# Mutations in a nanobody directed at a plasmid stabilization system protein

The nanobody covered a largely helical surface, with both hydrophobic and acidic side chains, on a plasmid stabilization system protein from Hyphomicrobiales. All structures and changes in binding described here were predicted by computation, and none was checked by experiment.

Target sequence (possibly one domain of the protein): MQQLPVYYLREALSDIENIFAYVLKQSQSAVVAIRFVERIYNRCEKIGNAPSGGVKRDDLAQGIRLVPFEKTAVILYRIENQTVQITNIFAGGRDYAAILRHKENDDPV

Starting nanobody: QVQLVESGGGLVQAGGSLRLSCAASGSIISLYIRGWYRQAPGKQRELVAAITNKTDAYYADSVKGRFTLSRDNAKNTVYLQMNSLKPEDTAVYYCNVFTGKHYWGQGTQVTVSS

Predicted complex (target, then binder):
Amino acid sequence: MQQLPVYYLREALSDIENIFAYVLKQSQSAVVAIRFVERIYNRCEKIGNAPSGGVKRDDLAQGIRLVPFEKTAVILYRIENQTVQITNIFAGGRDYAAILRHKENDDPV
Amino acid sequence: QVQLVESGGGLVQAGGSLRLSCAASGSIISLYIRGWYRQAPGKQRELVAAITNKTDAYYADSVKGRFTLSRDNAKNTVYLQMNSLKPEDTAVYYCNVFTGKHYWGQGTQVTVSS
Repeated sequence: MQQLPVYYLREALSDIENIFAYVLKQSQSAVVAIRFVERIYNRCEKIGNAPSGGVKRDDLAQGIRLVPFEKTAVILYRIENQTVQITNIFAGGRDYAAILRHKENDDPV
Repeated sequence: QVQLVESGGGLVQAGGSLRLSCAASGSIISLYIRGWYRQAPGKQRELVAAITNKTDAYYADSVKGRFTLSRDNAKNTVYLQMNSLKPEDTAVYYCNVFTGKHYWGQGTQVTVSS
């Protein structure tokens, strides 16, 4: 298994920012929120060590793979041009399949 | 690669004020948490204040109401206004940027005498 560099798409970075803000608000602790985001980044980097290890989810979007994170969250990525590209991070039991279908149909109903 | 330069530390009497500055340079990504930590002799480094693009500033309880964190995006600089300083605020103050990694400045000494 070759290591691949890991890059974060704009929407994945926005997802991380939203998760940070949520955890900060709920915990009232920047230390807790920073450490949670550190764990997110660490998990994302590990995808680069074994990029084929994620579950294929072409039913959600072509080329998408999924790894779980801490029971209630998922990290979505694809492999392109010998890189891992993190596309989204969904947390808190969100229905990511419905969210992705709305984006694909370009109509959030 | 982010490089951080602190300034503004010094010696001040209790009740006085100081303003710390932290200018950032290098590759800045969209997600970052900018803030200040401090470390007094014999103590662990502690978070003092932090701010992101999406949240209000967070303050440690020990400084809330006395310290104000602000940013100047054009200069890529954050400021920590420290008012009503107490001897227990004496520490080396480090600016920090978190982008998945922590980047640290060299530290600036703040000494508050009684």

Numbering is sequential along each chain and follows no antibody scheme. Initially, the binder's CDR1 lay against target I16, E17, F20 and Y41, and CDR2 against E17, N18, F20, A21, L24 and A30. Framework L47 met target A30 and V31, while CDR3 reached V37 and E38. Every mutation was in the binder, and each variant was built from and compared with the incumbent, the best design up to that point.

(1) S30->N was predicted to leave binding about the same. This CDR1 serine only grazed target L13 and E17, and asparagine made no lasting contact, although neighboring binder L31 picked up L13. The position appeared peripheral, and the starting design remained the incumbent.

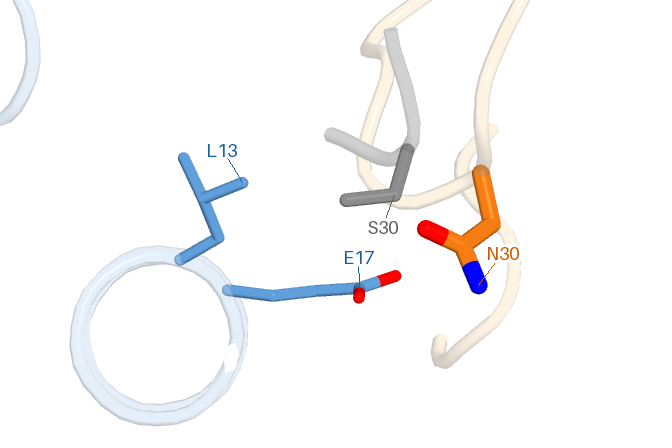
S30->N near target L13 and E17, with the old side chain in gray, the new one in orange and target residues in blue. Here and below, any dashes link polar atoms that lie close in one sampled model; the text counts only contacts that most of the models share.

(2) L31->V + K54->H was computed to be unfavorable. Binder L31 had rested against target I16, E17 and Y41, while K54 in CDR2 formed a salt bridge with E17 and a hydrogen bond to N18. The variant could not be placed reliably on the target. Valine's shorter reach or histidine's mostly neutral side chain may have been responsible.

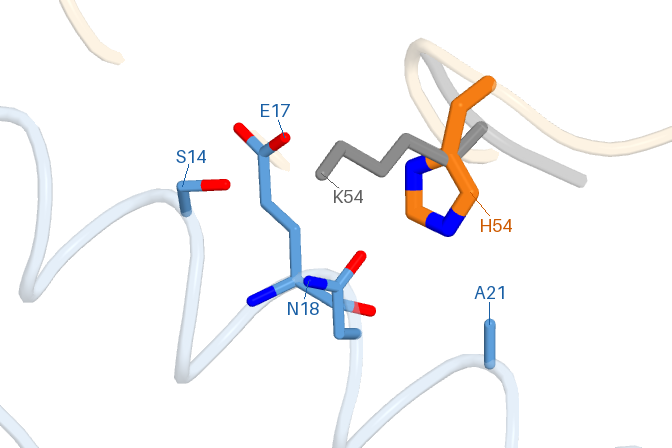
K54->H, overlaid on the incumbent's pose, with target S14, E17, N18 and A21.

(3) L31->K + I33->T + K54->T + F98->R was predicted to weaken binding. The original residues included the salt-bridging K54 and the hydrophobic partners of target I16 (L31), F20 (I33) and V37 (F98). No dependable pose emerged. Making so much of the binding face polar probably suited this nonpolar patch poorly, but no single mutation could be blamed.

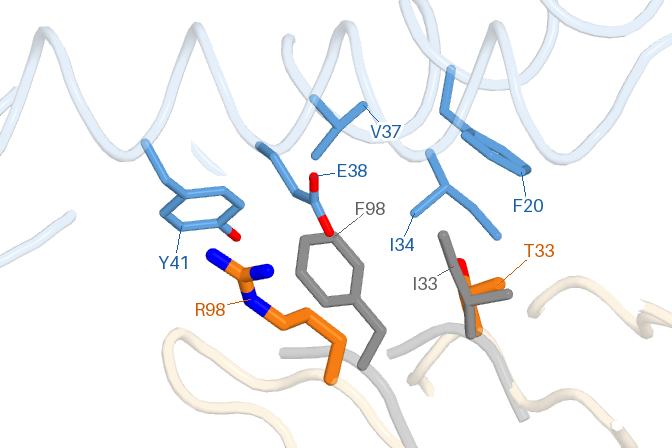
F98->R and I33->T, overlaid on the incumbent's pose, with target F20, I34, V37, E38 and Y41.

(4) For S30->D + G100->N, the predicted effect was neutral. D30 found no stable partner. In CDR3, N100 leaned on target Y41, which glycine had only brushed, but binder L31 lost its own contact with Y41. The gain and loss may have canceled, and the incumbent was unchanged.

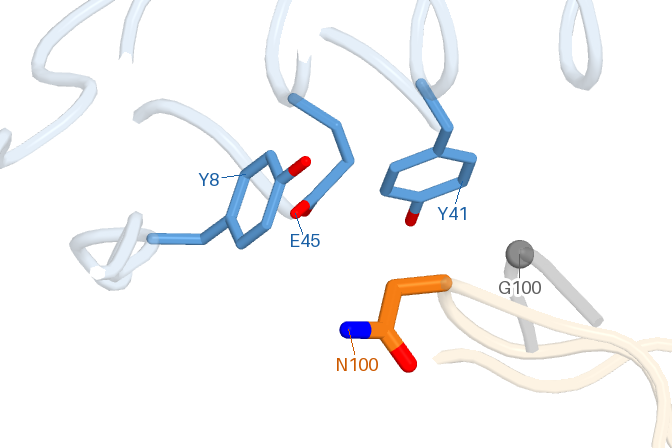
G100->N with target Y8, Y41 and E45.

(5) L31->W was predicted to strengthen binding, and this variant became the incumbent. Tryptophan kept leucine's contacts with target I16 and E17 and exchanged Y41 for F20 and V37, while binder T55 lost touch with F20. The broad indole ring plausibly covered more of the hydrophobic surface between the target helices.

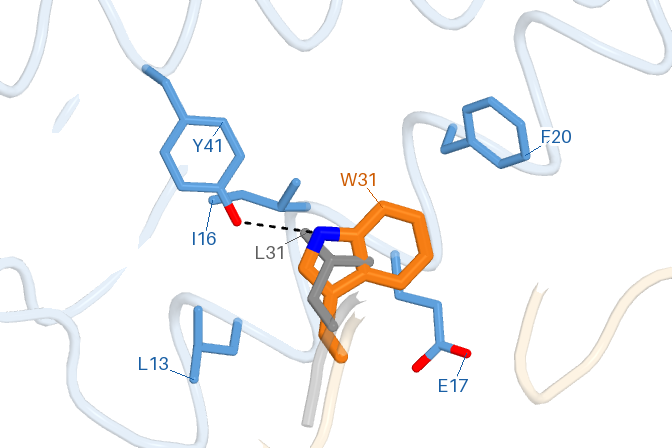
L31->W with target L13, I16, E17, F20 and Y41.

(6) F98->L was computed to be favorable and was carried forward. Phenylalanine in CDR3 had touched target V37, E38 and Y41; leucine kept V37 and Y41. Binder I33 gained V37, L47 shifted from V31 to I34, and K54 formed a hydrogen bond to S14, although W31 left I16 and F20. A smaller, still hydrophobic side chain may have let the whole interface settle differently.

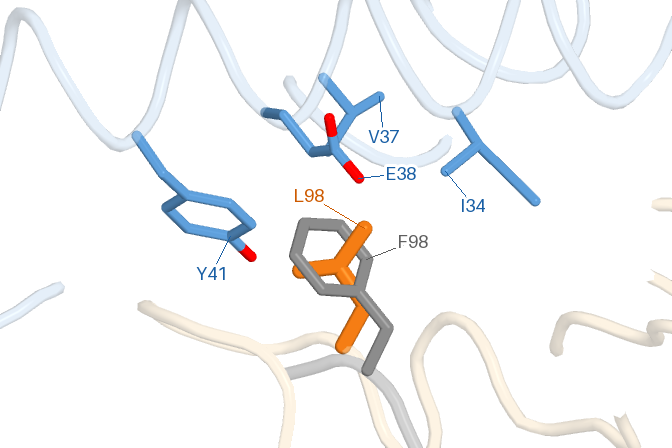
F98->L with target I34, V37, E38 and Y41.

(7) Y32->F + L98->R was predicted to impair binding severely. Binder Y32 had been at the fringe of target E17, whereas L98 sat on V37 and Y41. The new pose was uncertain. A charged group against that nonpolar surface was the likelier cause, though loss of the tyrosine hydroxyl was not tested separately.

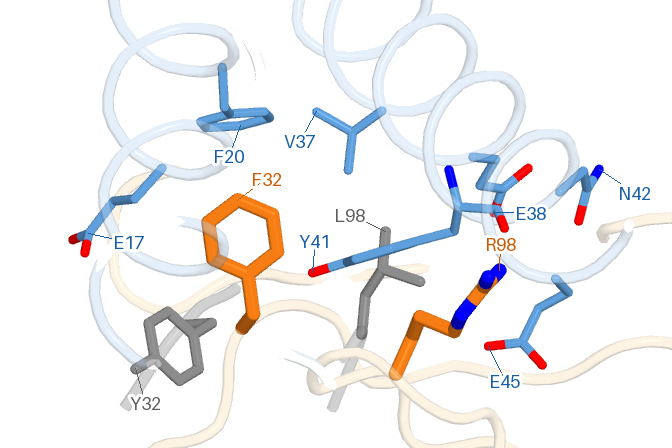
L98->R and Y32->F with target E17, F20, V37, E38, Y41, N42 and E45.

(8) The predicted effect of S30->Y + Y32->L + T55->S + L98->N was strongly negative. Binder S30 and Y32 had made little or no contact, T55 had touched target A21, and L98 had covered V37 and Y41. With no trustworthy model of the complex, a polar amide at position 98 was only one plausible explanation.

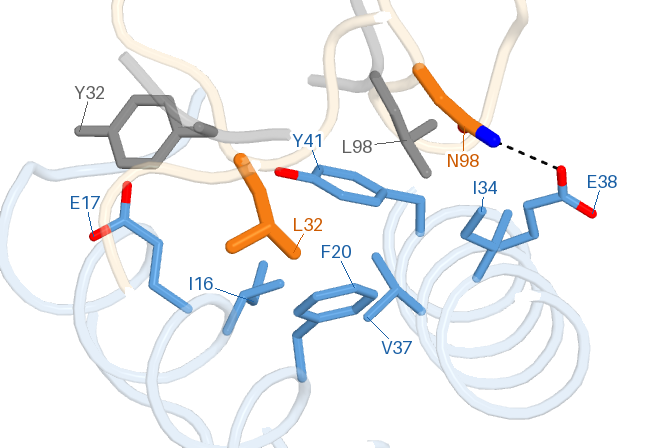
Y32->L and L98->N with target I16, E17, F20, I34, V37, E38 and Y41.

(9) S30->D + I33->N + T55->Q + L98->V was computed to be highly unfavorable, and its binding geometry was unresolved. S30 had no regular partner and T55 lay on target A21, but I33 and L98 together covered F20, V37 and Y41. Making one polar and shortening the other may have undermined the hydrophobic center of the interface.

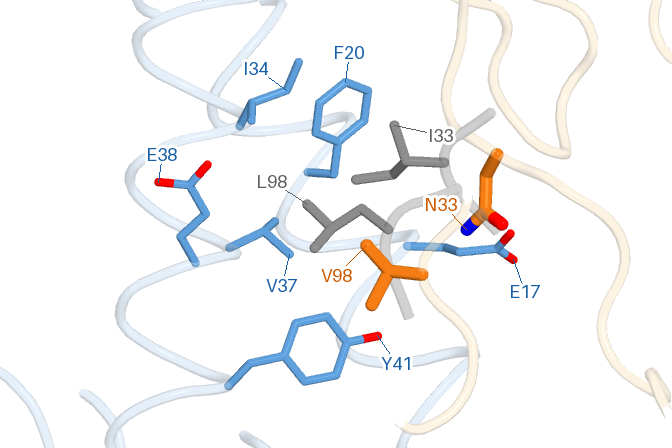
L98->V and I33->N, overlaid on the incumbent's pose, with target E17, F20, I34, V37, E38 and Y41.

(10) S30->F + T52->N was predicted to weaken binding. F30, like serine, stayed clear of the target. In CDR2, N52 kept threonine's contact with target F20 and added a hydrogen bond to E17, but binder K54 lost its packing against E17 and N18. The new bond may therefore have come at a neighbor's expense.

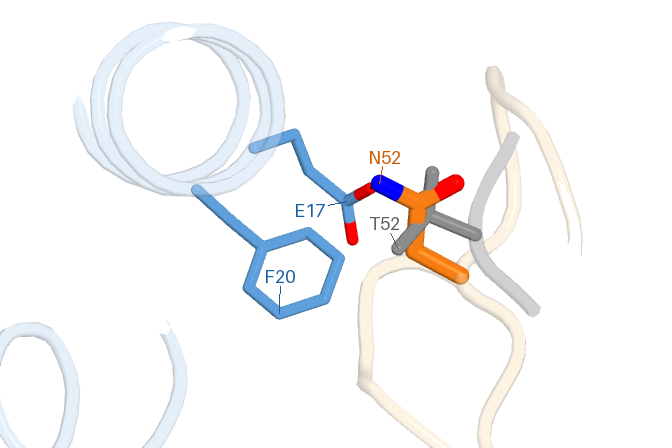
T52->N with target E17 and F20.

(11) Y32->N + Y58->N + L98->T + H102->Y was computed to be strongly unfavorable. Binder Y32 had skimmed target E17, Y58 had rested on A30, L98 had covered V37 and Y41, and H102 had hydrogen-bonded to E38. No convincing pose remained. The two CDR3 mutations may have cost both hydrophobic cover and a polar anchor, but their effects were not isolated.

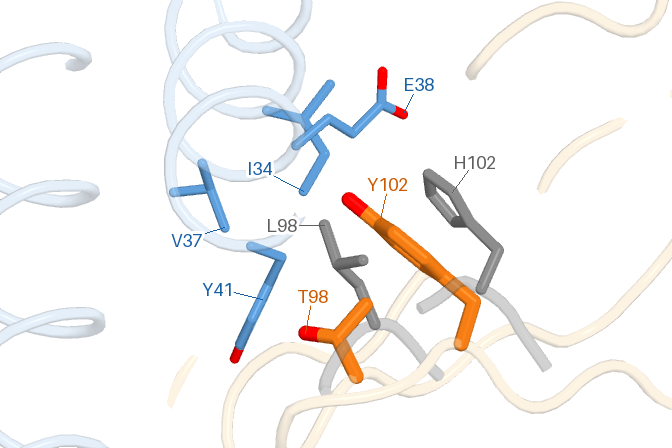
H102->Y and L98->T with target I34, V37, E38 and Y41.

(12) W31->Y + T99->Y was predicted to improve binding and gave the next incumbent. Binder W31 had by then retained only a glancing contact with target E17, whereas Y31 lay along R10, L13, S14 and E17. In CDR3, T99 had scarcely reached L13 and Y41; Y99 engaged L13 and the strand residue Y8. Binder T52 also gained E17, and L98 gained E38. Together, the tyrosines appeared to extend the interface around L13.

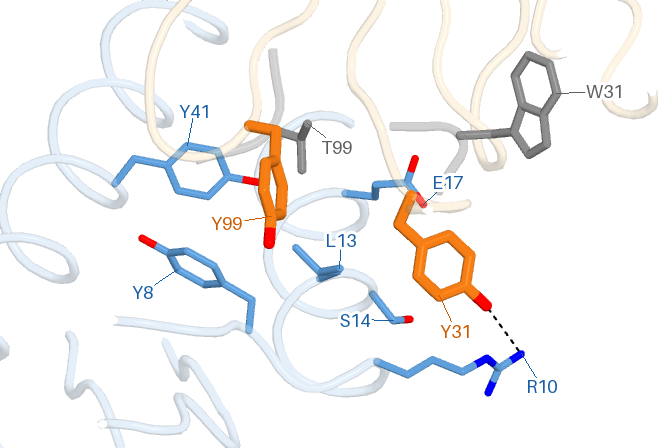
W31->Y and T99->Y with target Y8, R10, L13, S14, E17 and Y41.

(13) For Y31->V + I33->F + L98->F + Y99->E, the predicted effect was sharply negative, and the complex could not be modeled with confidence. Both tyrosines flanking target L13 were removed, and the two aliphatic residues on V37 became bulkier. Lost surface, crowding, or a carboxylate beside target Y8 and L13 could each have contributed.

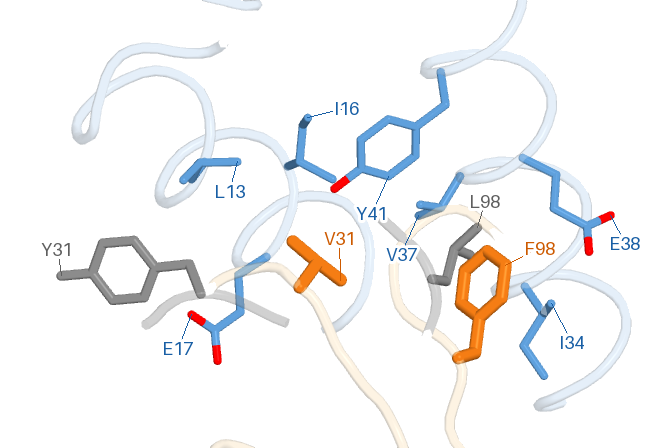
L98->F and Y31->V with target L13, I16, E17, I34, V37, E38 and Y41.

(14) Y99->L was predicted to impair binding. Leucine kept the contact with target L13 but no longer reached Y8. This single mutation suggested that hydrophobicity alone was insufficient here and that tyrosine's longer, aromatic side chain mattered. Y99 was retained.

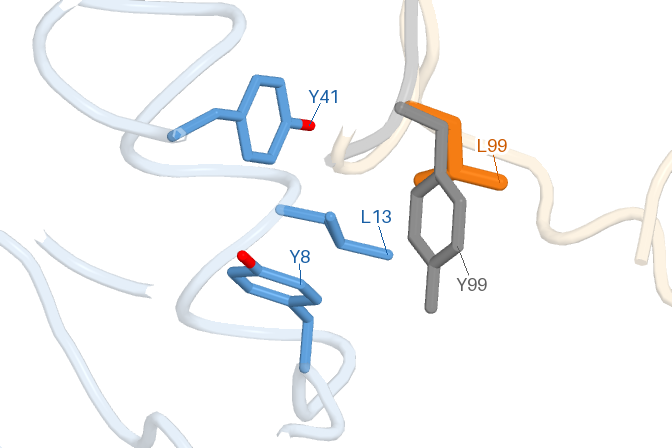
Y99->L with target Y8, L13 and Y41.

(15) I29->S + Y31->K + Y58->G + G100->R was computed to be favorable, and the variant replaced the incumbent. Binder position 29 stayed marginal to target L13, K31 kept only L13 among tyrosine's partners, and G58 largely withdrew from L24 and A30. R100 lay against target Y8 and Y41 and formed a salt bridge with E45, all residues that glycine had hardly reached. Binder A50 gained F20 and I34, L47 returned from I34 to V31, and K54 lost S14 and E17. Arginine, able to pair with an acid while lying against aromatic rings, was a plausible source of the gain but was not tested alone.

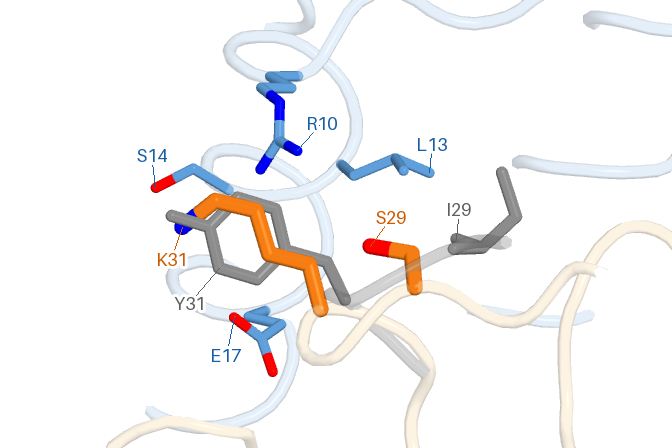
Y31->K and I29->S with target R10, L13, S14 and E17.

(16) Y32->F + I33->F + G58->T + Y99->A was predicted to weaken binding greatly. Binder residue 32 moved from target L13 to E17 and F20, residue 33 kept F20 but traded V37 for I34, and T58 touched A30. A99 lost tyrosine's contacts with Y8 and L13 and only brushed Y41. Binder K31 and A50 also lost their contacts, while L47, K54 and T55 gained some. Removal of the ring at 99 probably contributed, consistent with variant 14, and the larger F33 may have displaced its neighbors.

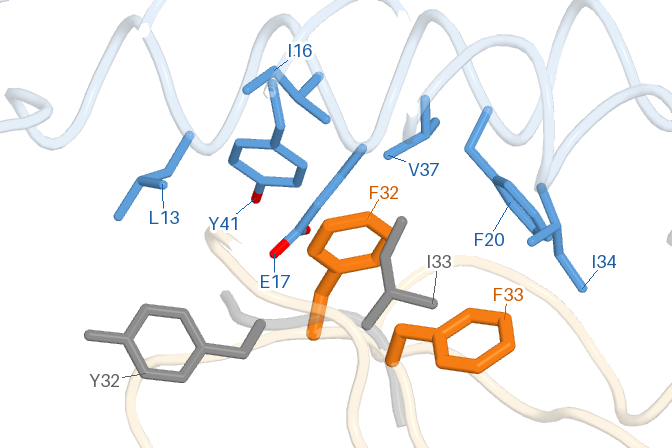
I33->F and Y32->F with target L13, I16, E17, F20, I34, V37 and Y41.

Variant 15 was the best design overall. It differed from the starting nanobody by I29->S + L31->K + Y58->G + F98->L + T99->Y + G100->R, had a confidently modeled interface, and was predicted to bind much more strongly.

Final nanobody: QVQLVESGGGLVQAGGSLRLSCAASGSISSKYIRGWYRQAPGKQRELVAAITNKTDAGYADSVKGRFTLSRDNAKNTVYLQMNSLKPEDTAVYYCNVLYRKHYWGQGTQVTVSS

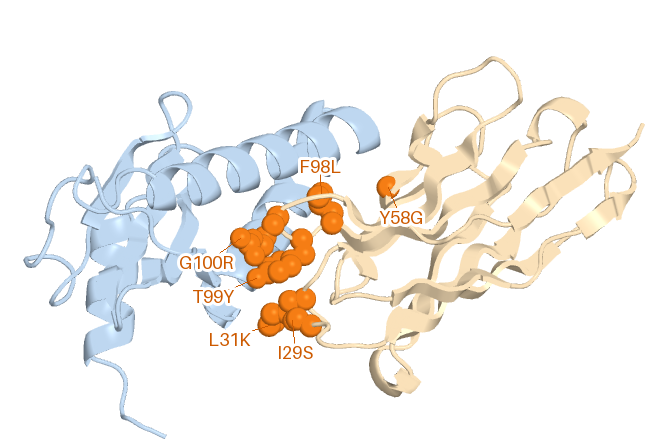
The final complex, with the target in pale blue, the binder in pale orange and side chains that differ from the start as orange spheres.

The predictions favored medium-sized aliphatic side chains over the target's hydrophobic center: binder I33 on F20 and V37, and L98 on I34, V37 and Y41, supported by L47, A50 and T52. Beside this center, they favored an aromatic residue at binder position 99, spanning target Y8, L13 and Y41. The target's acids were met by the long, cationic R100 at E45, by a hydrogen bond from H102 to E38, and by a backbone hydrogen bond from N53 to E17. Position 31 accepted tryptophan, tyrosine or lysine in different backgrounds, whereas position 30 offered no useful contact.

The predictions argued against replacing Y99 with leucine and, less directly, with alanine or glutamate. Polar or charged residues at 33 or 98, phenylalanine at 33, and valine at 31 or 98 appeared only in variants computed to be unfavorable. These are best avoided, although each was tested only alongside other mutations.